Side-chain swaps in a minibinder against an HxlR-type helix-turn-helix protein

The binder covers a mixed surface on an HTH hxlR-type domain-containing protein from Bacillaceae: a largely hydrophobic patch formed by helices, bordered by charged side chains and polar loops. The 82-residue minibinder meets it with its second and third helices. All structures and binding outcomes described here are computed, and none is measured.

Target sequence: MDQKKICPRFEKALKILNHRWNTLLIFQLLDGPQRYSVIKNQLNISSRVLTERLKELETEEIVLRTVIPSTPVVIEYELTEKGYALAPVLKAIEQWSSEWVAITEK

Starting binder sequence: SAILDAIAGLSKREQMAALDEIAAPLDIAYVLTYFHIEDTGSERAKRRLARIARVMRVLQNKYLKLEAELEAEEAAEEGGNQ

Backbone model:
């Protein structure tokens, strides 16, 4: 039992990607920094859930929250380098399926 | 829908959790299908993306309705205590 160790990093990464909205939030932010209201409207996500997911992604250093001291104050969310690094992982899955998975089409 | 019928006996909080579990794989499927459209321009993949989006919308609309109902119930309980 102990000889088959589960990698904690791998489990944590799976937990992040399997949590509802996290992949869509990363995808949405690939276009650059966005305000909370823009993200909320585009994803049709409740305010409570969006706030929880952005805090989770911020804690994981996938998302950066920036306060711009203007009048009124502007708050933007953007991907970190860690966050951007997930895009090619998802792209590689799609490319692998295109190259290696045989499908009989009708 | 069969999905909504299957969960109808659960409490509202349990239904919301079930809807999230059902919808979570669709998030990844949506993004992968989007990238496939970018790579190929496939009209079939565009139709698949539209189907995924429709299912996600149905599930999310039910989630939001249940959430609003729970919030209203909690507000009424607090007001009744005063």
């Amino acid at each position: 039992m102990d000889q088959k160790k589960i990698c904690p990093r791998f489990e944590k990464a799976l937990k992040i990607l399997n949590h509802r909205w996290n992949t869509l939030l990363i995808f949405q932010l690939l276009d650059g920094p966005q305000r909370y209201s823009v993200i909320k409207n585009q994803l049709n996500i409740s305010s409570r859930v969006l706030t929880e997911r952005l805090k989770e992604l911020e804690t994981e250093e996938i998302v950066l929250r920036t306060v711009i001291p203007s009048t009124p104050v502007v708050i933007e969310y953007e991907l970190t380098e860690k966050g951007y690094a997930l895009a090619p992982v998802l792209k590689a899955i799609e490319q692998w399926s295109s190259e290696w998975v045989a499908i009989t089409e009708k | 829908s069969a999905i909504l019928d299957a969960i109808a006996g659960l409490s509202k909080r349990e239904q919301m959790a079930a809807l999230d579990e059902i919808a979570a794989p669709l998030d990844i499927a949506y993004v992968l299908t989007y990238f496939h459209i970018e790579d190929t321009g496939s009209e079939r993949a565009k139709r698949r993306l539209a189907r995924i989006a429709r299912v996600m919308r149905v599930l999310q609309n039910k989630y939001l309705k249940l959430e609003a109902e729970l919030e209203a119930e909690e507000a009424a309980e607090e007001g009744g205590n005063q």

Each trial makes one or more swaps in the binder and is compared with the baseline, the best design up to that point.

Trial 1. Glu67→Lys scores far below the baseline, here the starting design. In the binder's third helix, Glu67 forms a hydrogen bond to target Ser46 and a salt bridge with target Arg48. The lysine variant has no reliably placed complex, plausibly because the swap turns attraction to that arginine into repulsion.

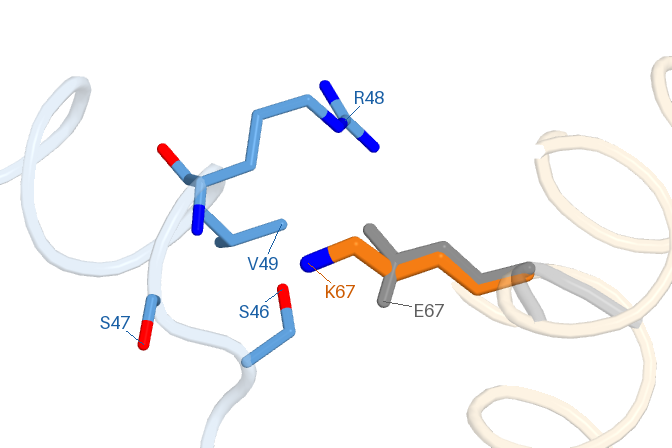
Glu67→Lys overlaid on the baseline pose near target Ser46 and Arg48, with the old side chain gray, the new one orange and target residues blue. These views use one predicted model apiece and draw its polar contacts as dashes; a bond that most other predictions lack is treated as absent in the text.

Trial 2. Tyr34→Arg + Phe35→Tyr + Glu67→Arg gives a much poorer predicted binder. In the second helix, Tyr34 and Phe35 both rest against target Phe27, and Phe35 also reaches target Leu90, Lys91 and Glu94. The variant's binding position is uncertain. Added polarity at this aromatic cluster and the charge reversal at 67 could each contribute, but their effects cannot be separated.

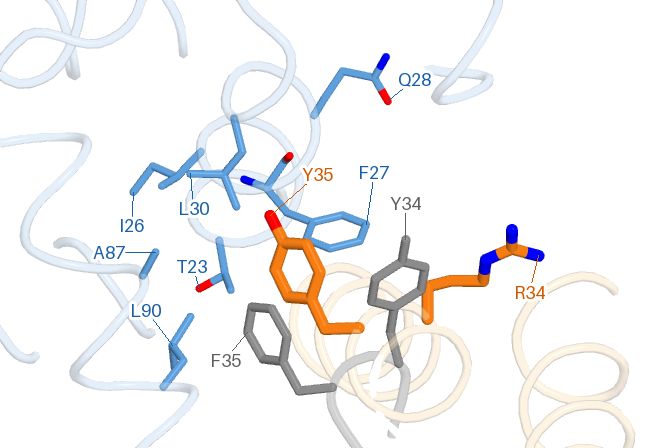
Tyr34→Arg and Phe35→Tyr overlaid on the baseline pose, with target Phe27, Leu30 and Leu90.

Trial 3. With Ile28→Gln, predicted affinity falls steeply. Ile28, in the binder's second helix, lies against target Thr23, and no dependable pose emerges once it is replaced. A polar amide may be poorly accommodated where a branched hydrocarbon sat.

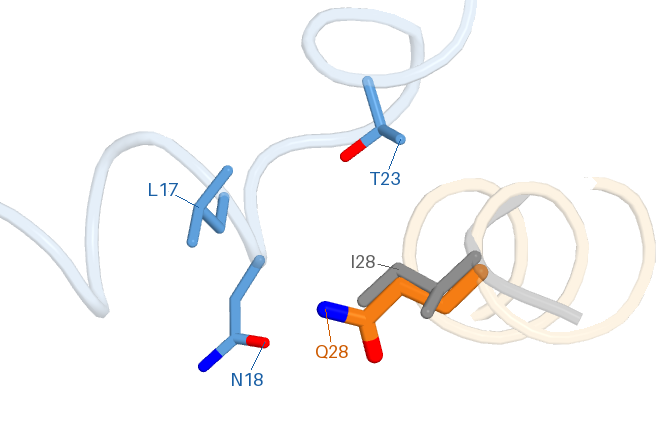
Ile28→Gln overlaid on the baseline pose, with target Leu17, Asn18 and Thr23.

Trial 4. Leu32→Lys also scores far below the baseline. One turn along the same helix, Leu32 contacts target Leu90 and Ile93. The lysine variant cannot be placed with confidence, consistent with the cost of burying a charge against two aliphatic side chains.

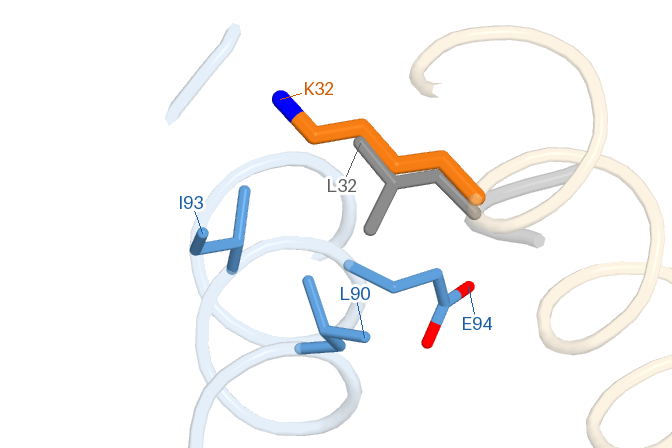
Leu32→Lys overlaid on the baseline pose, with target Leu90, Ile93 and Glu94.

Trial 5. Ala23→Leu raises predicted affinity and becomes the baseline. Both residues contact target Arg20 from the second helix, but leucine probably covers more of the arginine's hydrocarbon stem. Elsewhere, binder Gln60 gains a hydrogen bond to Arg20 and binder Asn61 gains one to target Asn44. Binder Ile28 loosens from target Thr23, and binder Asp39 loses its salt bridge with target Lys91, so the benefit may not be purely local.

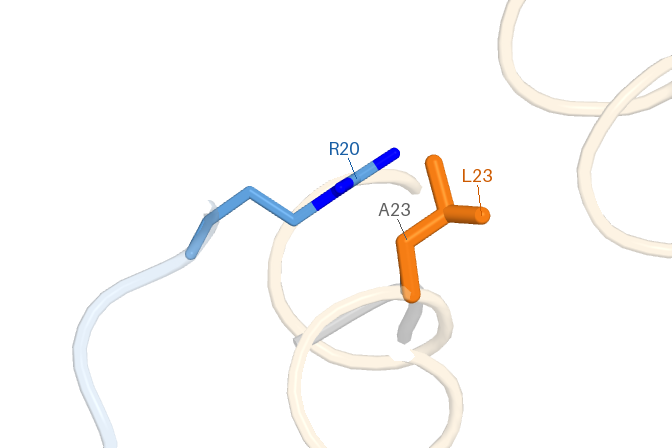
Ala23→Leu beside target Arg20.

Trial 6. Glu67→Ser scores below the new baseline. Serine keeps no lasting contact with the target, giving up the bonds to target Ser46 and Arg48, and binder Tyr63 also loses its hydrogen bond to that arginine. Binder Ile28 settles back against target Thr23, apparently without compensating. A short, neutral side chain seems unable to stand in for the carboxylate.

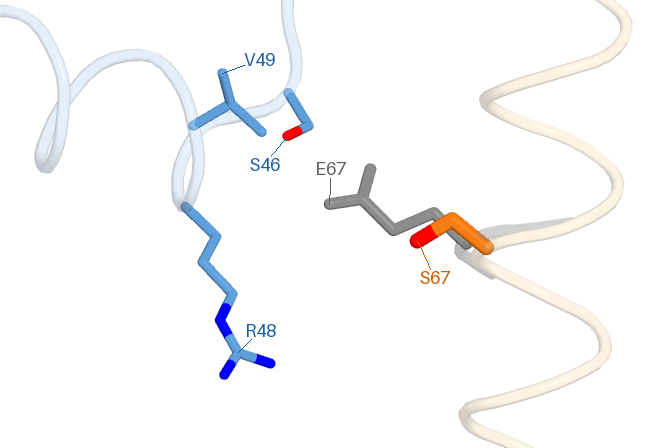
Glu67→Ser with target Ser46, Arg48 and Val49.

Trial 7. Ile28→Ala makes a far poorer predicted binder. In this baseline Ile28 only grazes target Leu17, Asn18 and Thr23, and alanine retains just a faint contact with Thr23. Such light contacts do not account for so large a loss, although the isoleucine may fill space that a methyl group leaves empty.

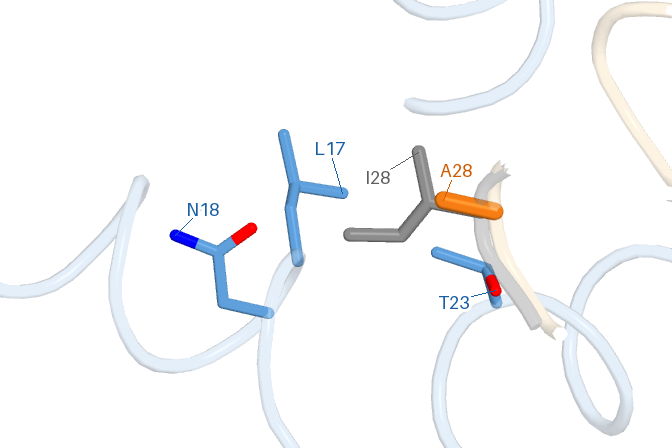
Ile28→Ala with target Leu17, Asn18 and Thr23.

Trial 8. For Asp27→Lys + Tyr34→Gln + Phe35→Trp, predicted affinity falls sharply. Asp27, in the binder's second helix, forms a salt bridge with target Arg20, accepts a hydrogen bond from the backbone of target Trp21 and touches target Leu24. Lysine reverses that charge, while the other swaps remove one ring and enlarge another beside target Phe27. No reliable complex results, and no single swap can be assigned the blame.

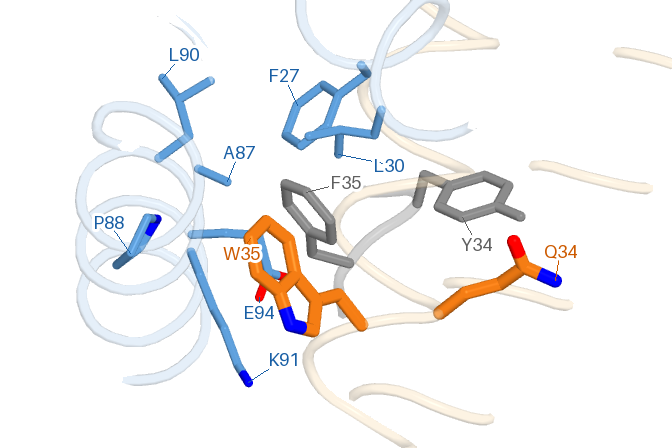
Tyr34→Gln and Phe35→Trp with target Phe27, Leu90, Lys91 and Glu94.

Trial 9. Ile28→Leu scores below the baseline. Leucine brushes target Thr23 and Leu90, whereas isoleucine brushes target Leu17, Asn18 and Thr23. The two are equal in size and similarly hydrophobic, so, taken with the glutamine and alanine results, this suggests that shape matters here as well as bulk and polarity.

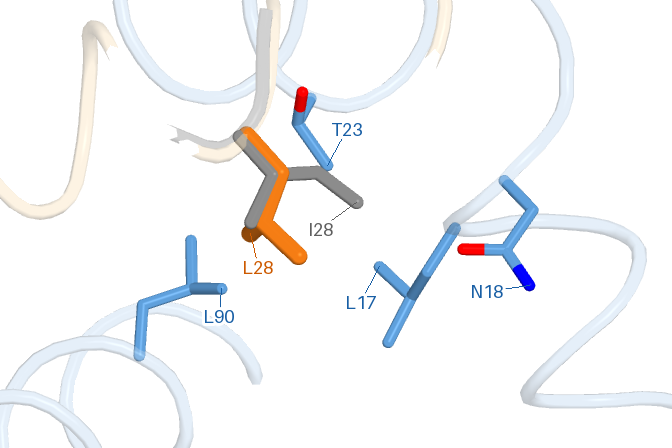
Ile28→Leu with target Leu17, Asn18, Thr23 and Leu90.

Trial 10. Arg51→Gly is a poorer predicted binder. Neither residue holds a persistent contact with the target, so the contacts offer no explanation. The position lies in the binder's third helix, which a flexible glycine may destabilize.

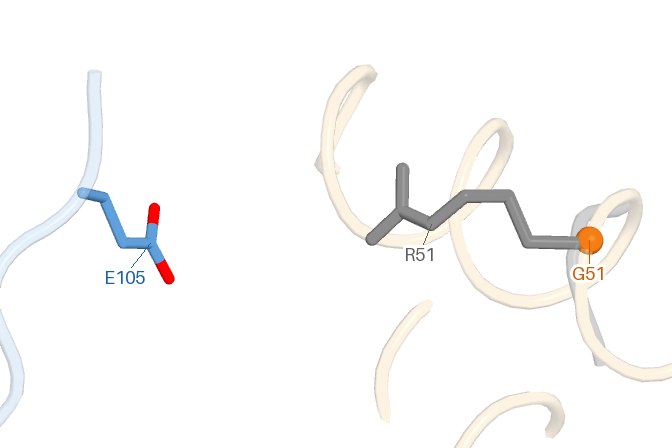
Arg51→Gly with target Glu105.

Trial 11. Phe35→Ala lowers predicted affinity greatly. Of the ring's contacts with target Phe27, Leu90, Lys91 and Glu94, alanine keeps only the last, and binder Leu32 also parts from Leu90. This single swap suggests that Phe35 both fills the hydrophobic patch and helps seat its neighbor.

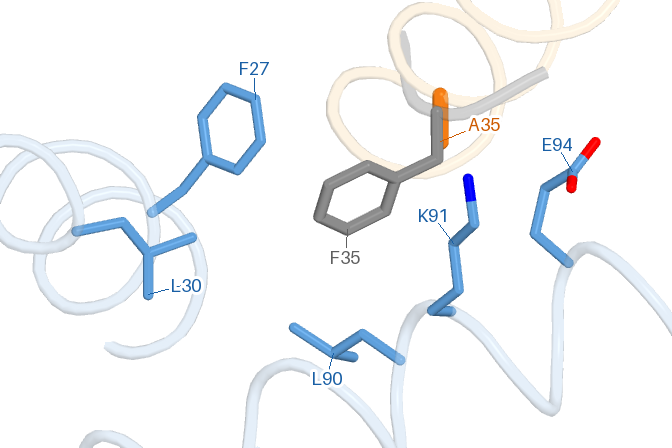
Phe35→Ala with target Phe27, Leu90, Lys91 and Glu94.

Trial 12. Asp39→Lys scores above the baseline and is carried forward. Late in the second helix, Asp39 sits against target Glu94, bringing two negative charges together. Lysine instead forms a salt bridge with Glu94 and a hydrogen bond to target Gln95. Exchanging repulsion for attraction is the likely source of the gain.

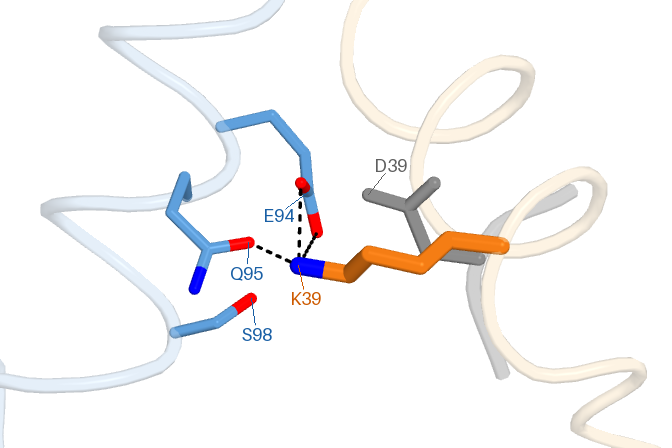
Asp39→Lys with target Glu94, Gln95 and Ser98.

Trial 13. With Glu67→His, the design scores far below the baseline. Histidine makes only glancing contact with target Arg48, replacing neither the salt bridge nor the hydrogen bond to target Ser46, and binder Tyr63 again loses its bond to the arginine. As with lysine and serine, the missing carboxylate is a probable cause, though the contacts do not show why histidine costs more than serine.

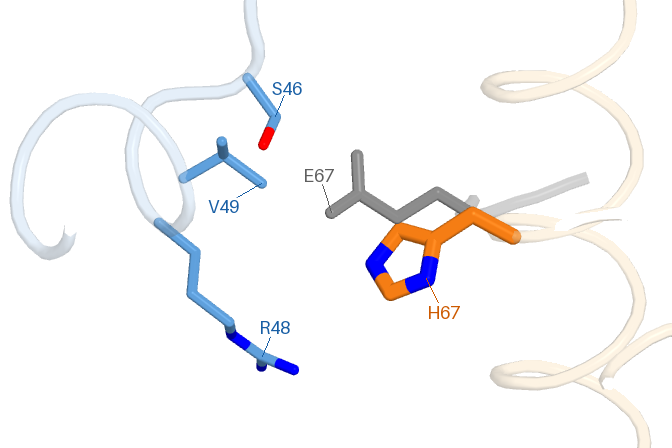
Glu67→His with target Ser46, Arg48 and Val49.

Trial 14. Asp27→Tyr yields a much poorer predicted binder. The compact aspartate engages both the side chain of target Arg20 and the backbone of target Trp21, whereas the tyrosine variant has no well-defined pose. A bulky, neutral ring cannot form the salt bridge and probably crowds the site.

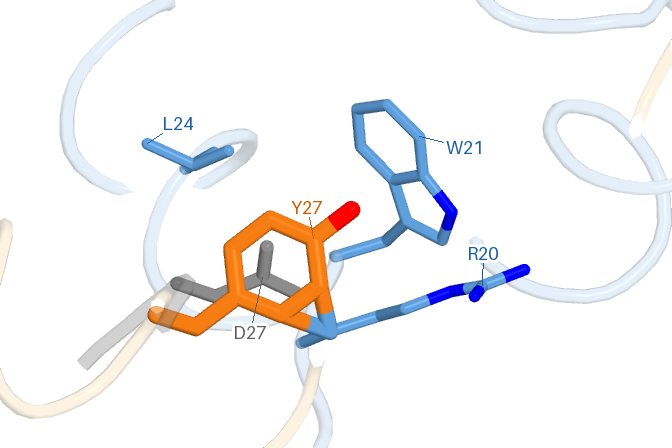
Asp27→Tyr with target Arg20, Trp21 and Leu24.

Trial 15. On Leu23→Ala, which restores the original residue, predicted affinity falls steeply. Alanine still touches target Arg20, and binder Tyr63 gains contact with target Val49, but binder Gln60 loses its hydrogen bond to Arg20. The reversal supports the value of leucine's larger nonpolar surface, now in a design that also carries Lys39.

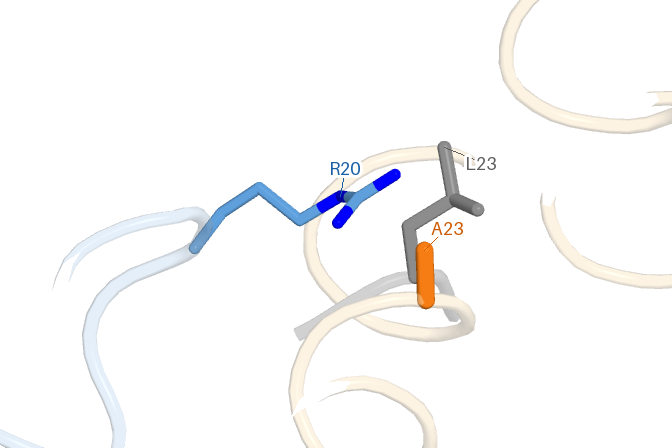
Leu23→Ala beside target Arg20.

Trial 16. Ala24→Val + Asp27→Asn + Leu32→His scores far below the baseline. In the second helix, these swaps enlarge a residue touching target Arg20, neutralize that arginine's salt-bridge partner, and put a polar ring where leucine meets target Leu90 and Ile93. The predicted arrangement is unreliable. The changes at 27 and 32 echo earlier losses, but none of the three is isolated here.

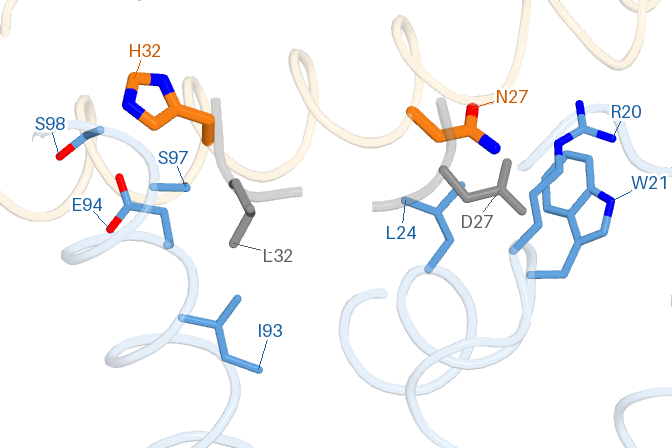
Asp27→Asn and Leu32→His with target Arg20, Trp21, Ile93 and Glu94.

Trial 17. Glu43→Pro + Val55→Thr + Gln60→Asn is a better predicted binder and becomes the baseline. All three lie in the third helix, where positions 43 and 55 have no sustained target contact before or after. The shorter Asn60 keeps the contact with target Trp21 and the hydrogen bond to the backbone of target Asn44, but gives up the bond to target Arg20 and the packing against Asn44. Binder Asn61 also loses its bond to Asn44. These contacts do not explain the gain, which belongs to the three swaps jointly.

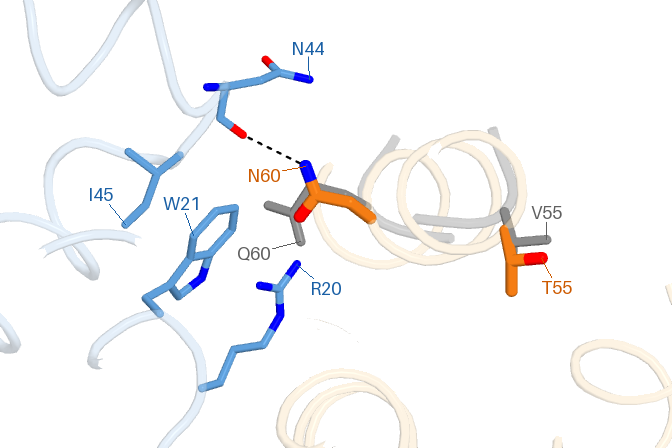
Val55→Thr and Gln60→Asn with target Arg20, Trp21 and Asn44.

Trial 18. Leu23→Trp scores far below the baseline. Tryptophan still lies against target Arg20, and binder Ala24 gains a contact with target Asn18, so lost contacts do not account for the drop. Alongside the alanine result, it suggests that the site suits a medium-sized aliphatic residue better than a very small or very large one.

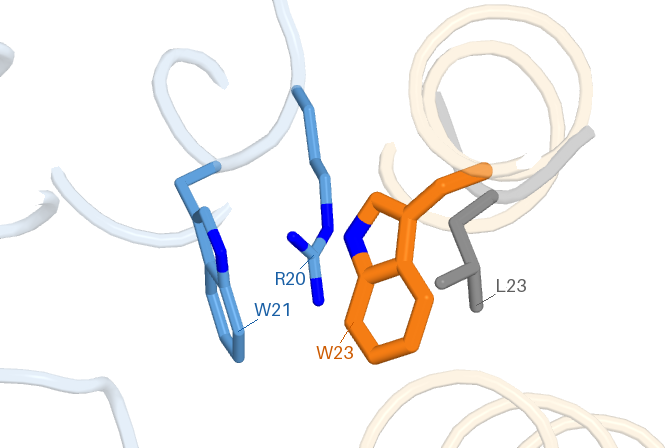
Leu23→Trp with target Arg20 and Trp21.

The best design overall is that of trial 17, carrying Ala23→Leu + Asp39→Lys + Glu43→Pro + Val55→Thr + Gln60→Asn. It is a far better predicted binder than the starting design, and its interface is modelled with confidence.

Final binder sequence: SAILDAIAGLSKREQMAALDEILAPLDIAYVLTYFHIEKTGSPRAKRRLARIARTMRVLNNKYLKLEAELEAEEAAEEGGNQ

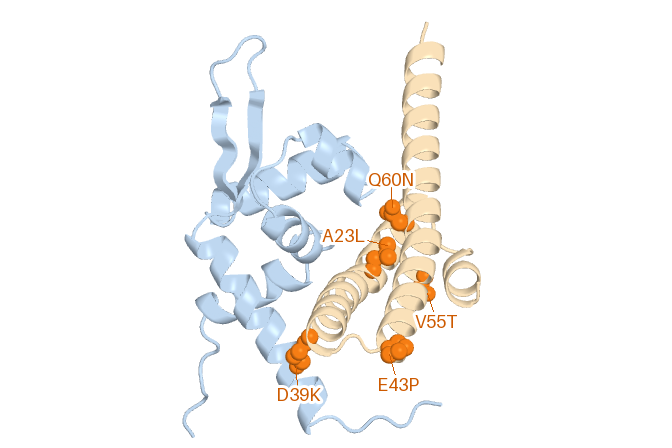
The whole final complex, with the target pale blue, the binder pale orange and side chains that differ from the start as orange spheres.

The predictions favor a hydrophobic center with matched charges around it. At the center, binder Phe35 and Leu32 cover target Phe27, Leu90 and Ile93, calling for an aromatic ring at 35 and an aliphatic side chain at 32. Isoleucine is preferred at 28, beside target Thr23, over every alternative tried. Binder Val31 and Tyr34 add to this packing, though neither is tested alone.

Around that center, the predictions favor Asp27 and Leu23 against target Arg20, Glu67 against target Ser46 and Arg48, and Lys39 against target Glu94. The final model also has hydrogen bonds from binder His36 to target Glu94 and Ser98 and from binder Asn60 to the backbone of target Asn44, plus a salt bridge from the binder's own Arg48 to target Glu105; their individual worth is untested. The changes to avoid are removing either acid at 27 or 67, placing like charges together, adding charge to the hydrophobic center, shrinking 28 or 35, making 23 much smaller or larger than leucine, and putting glycine at 51 in the third helix.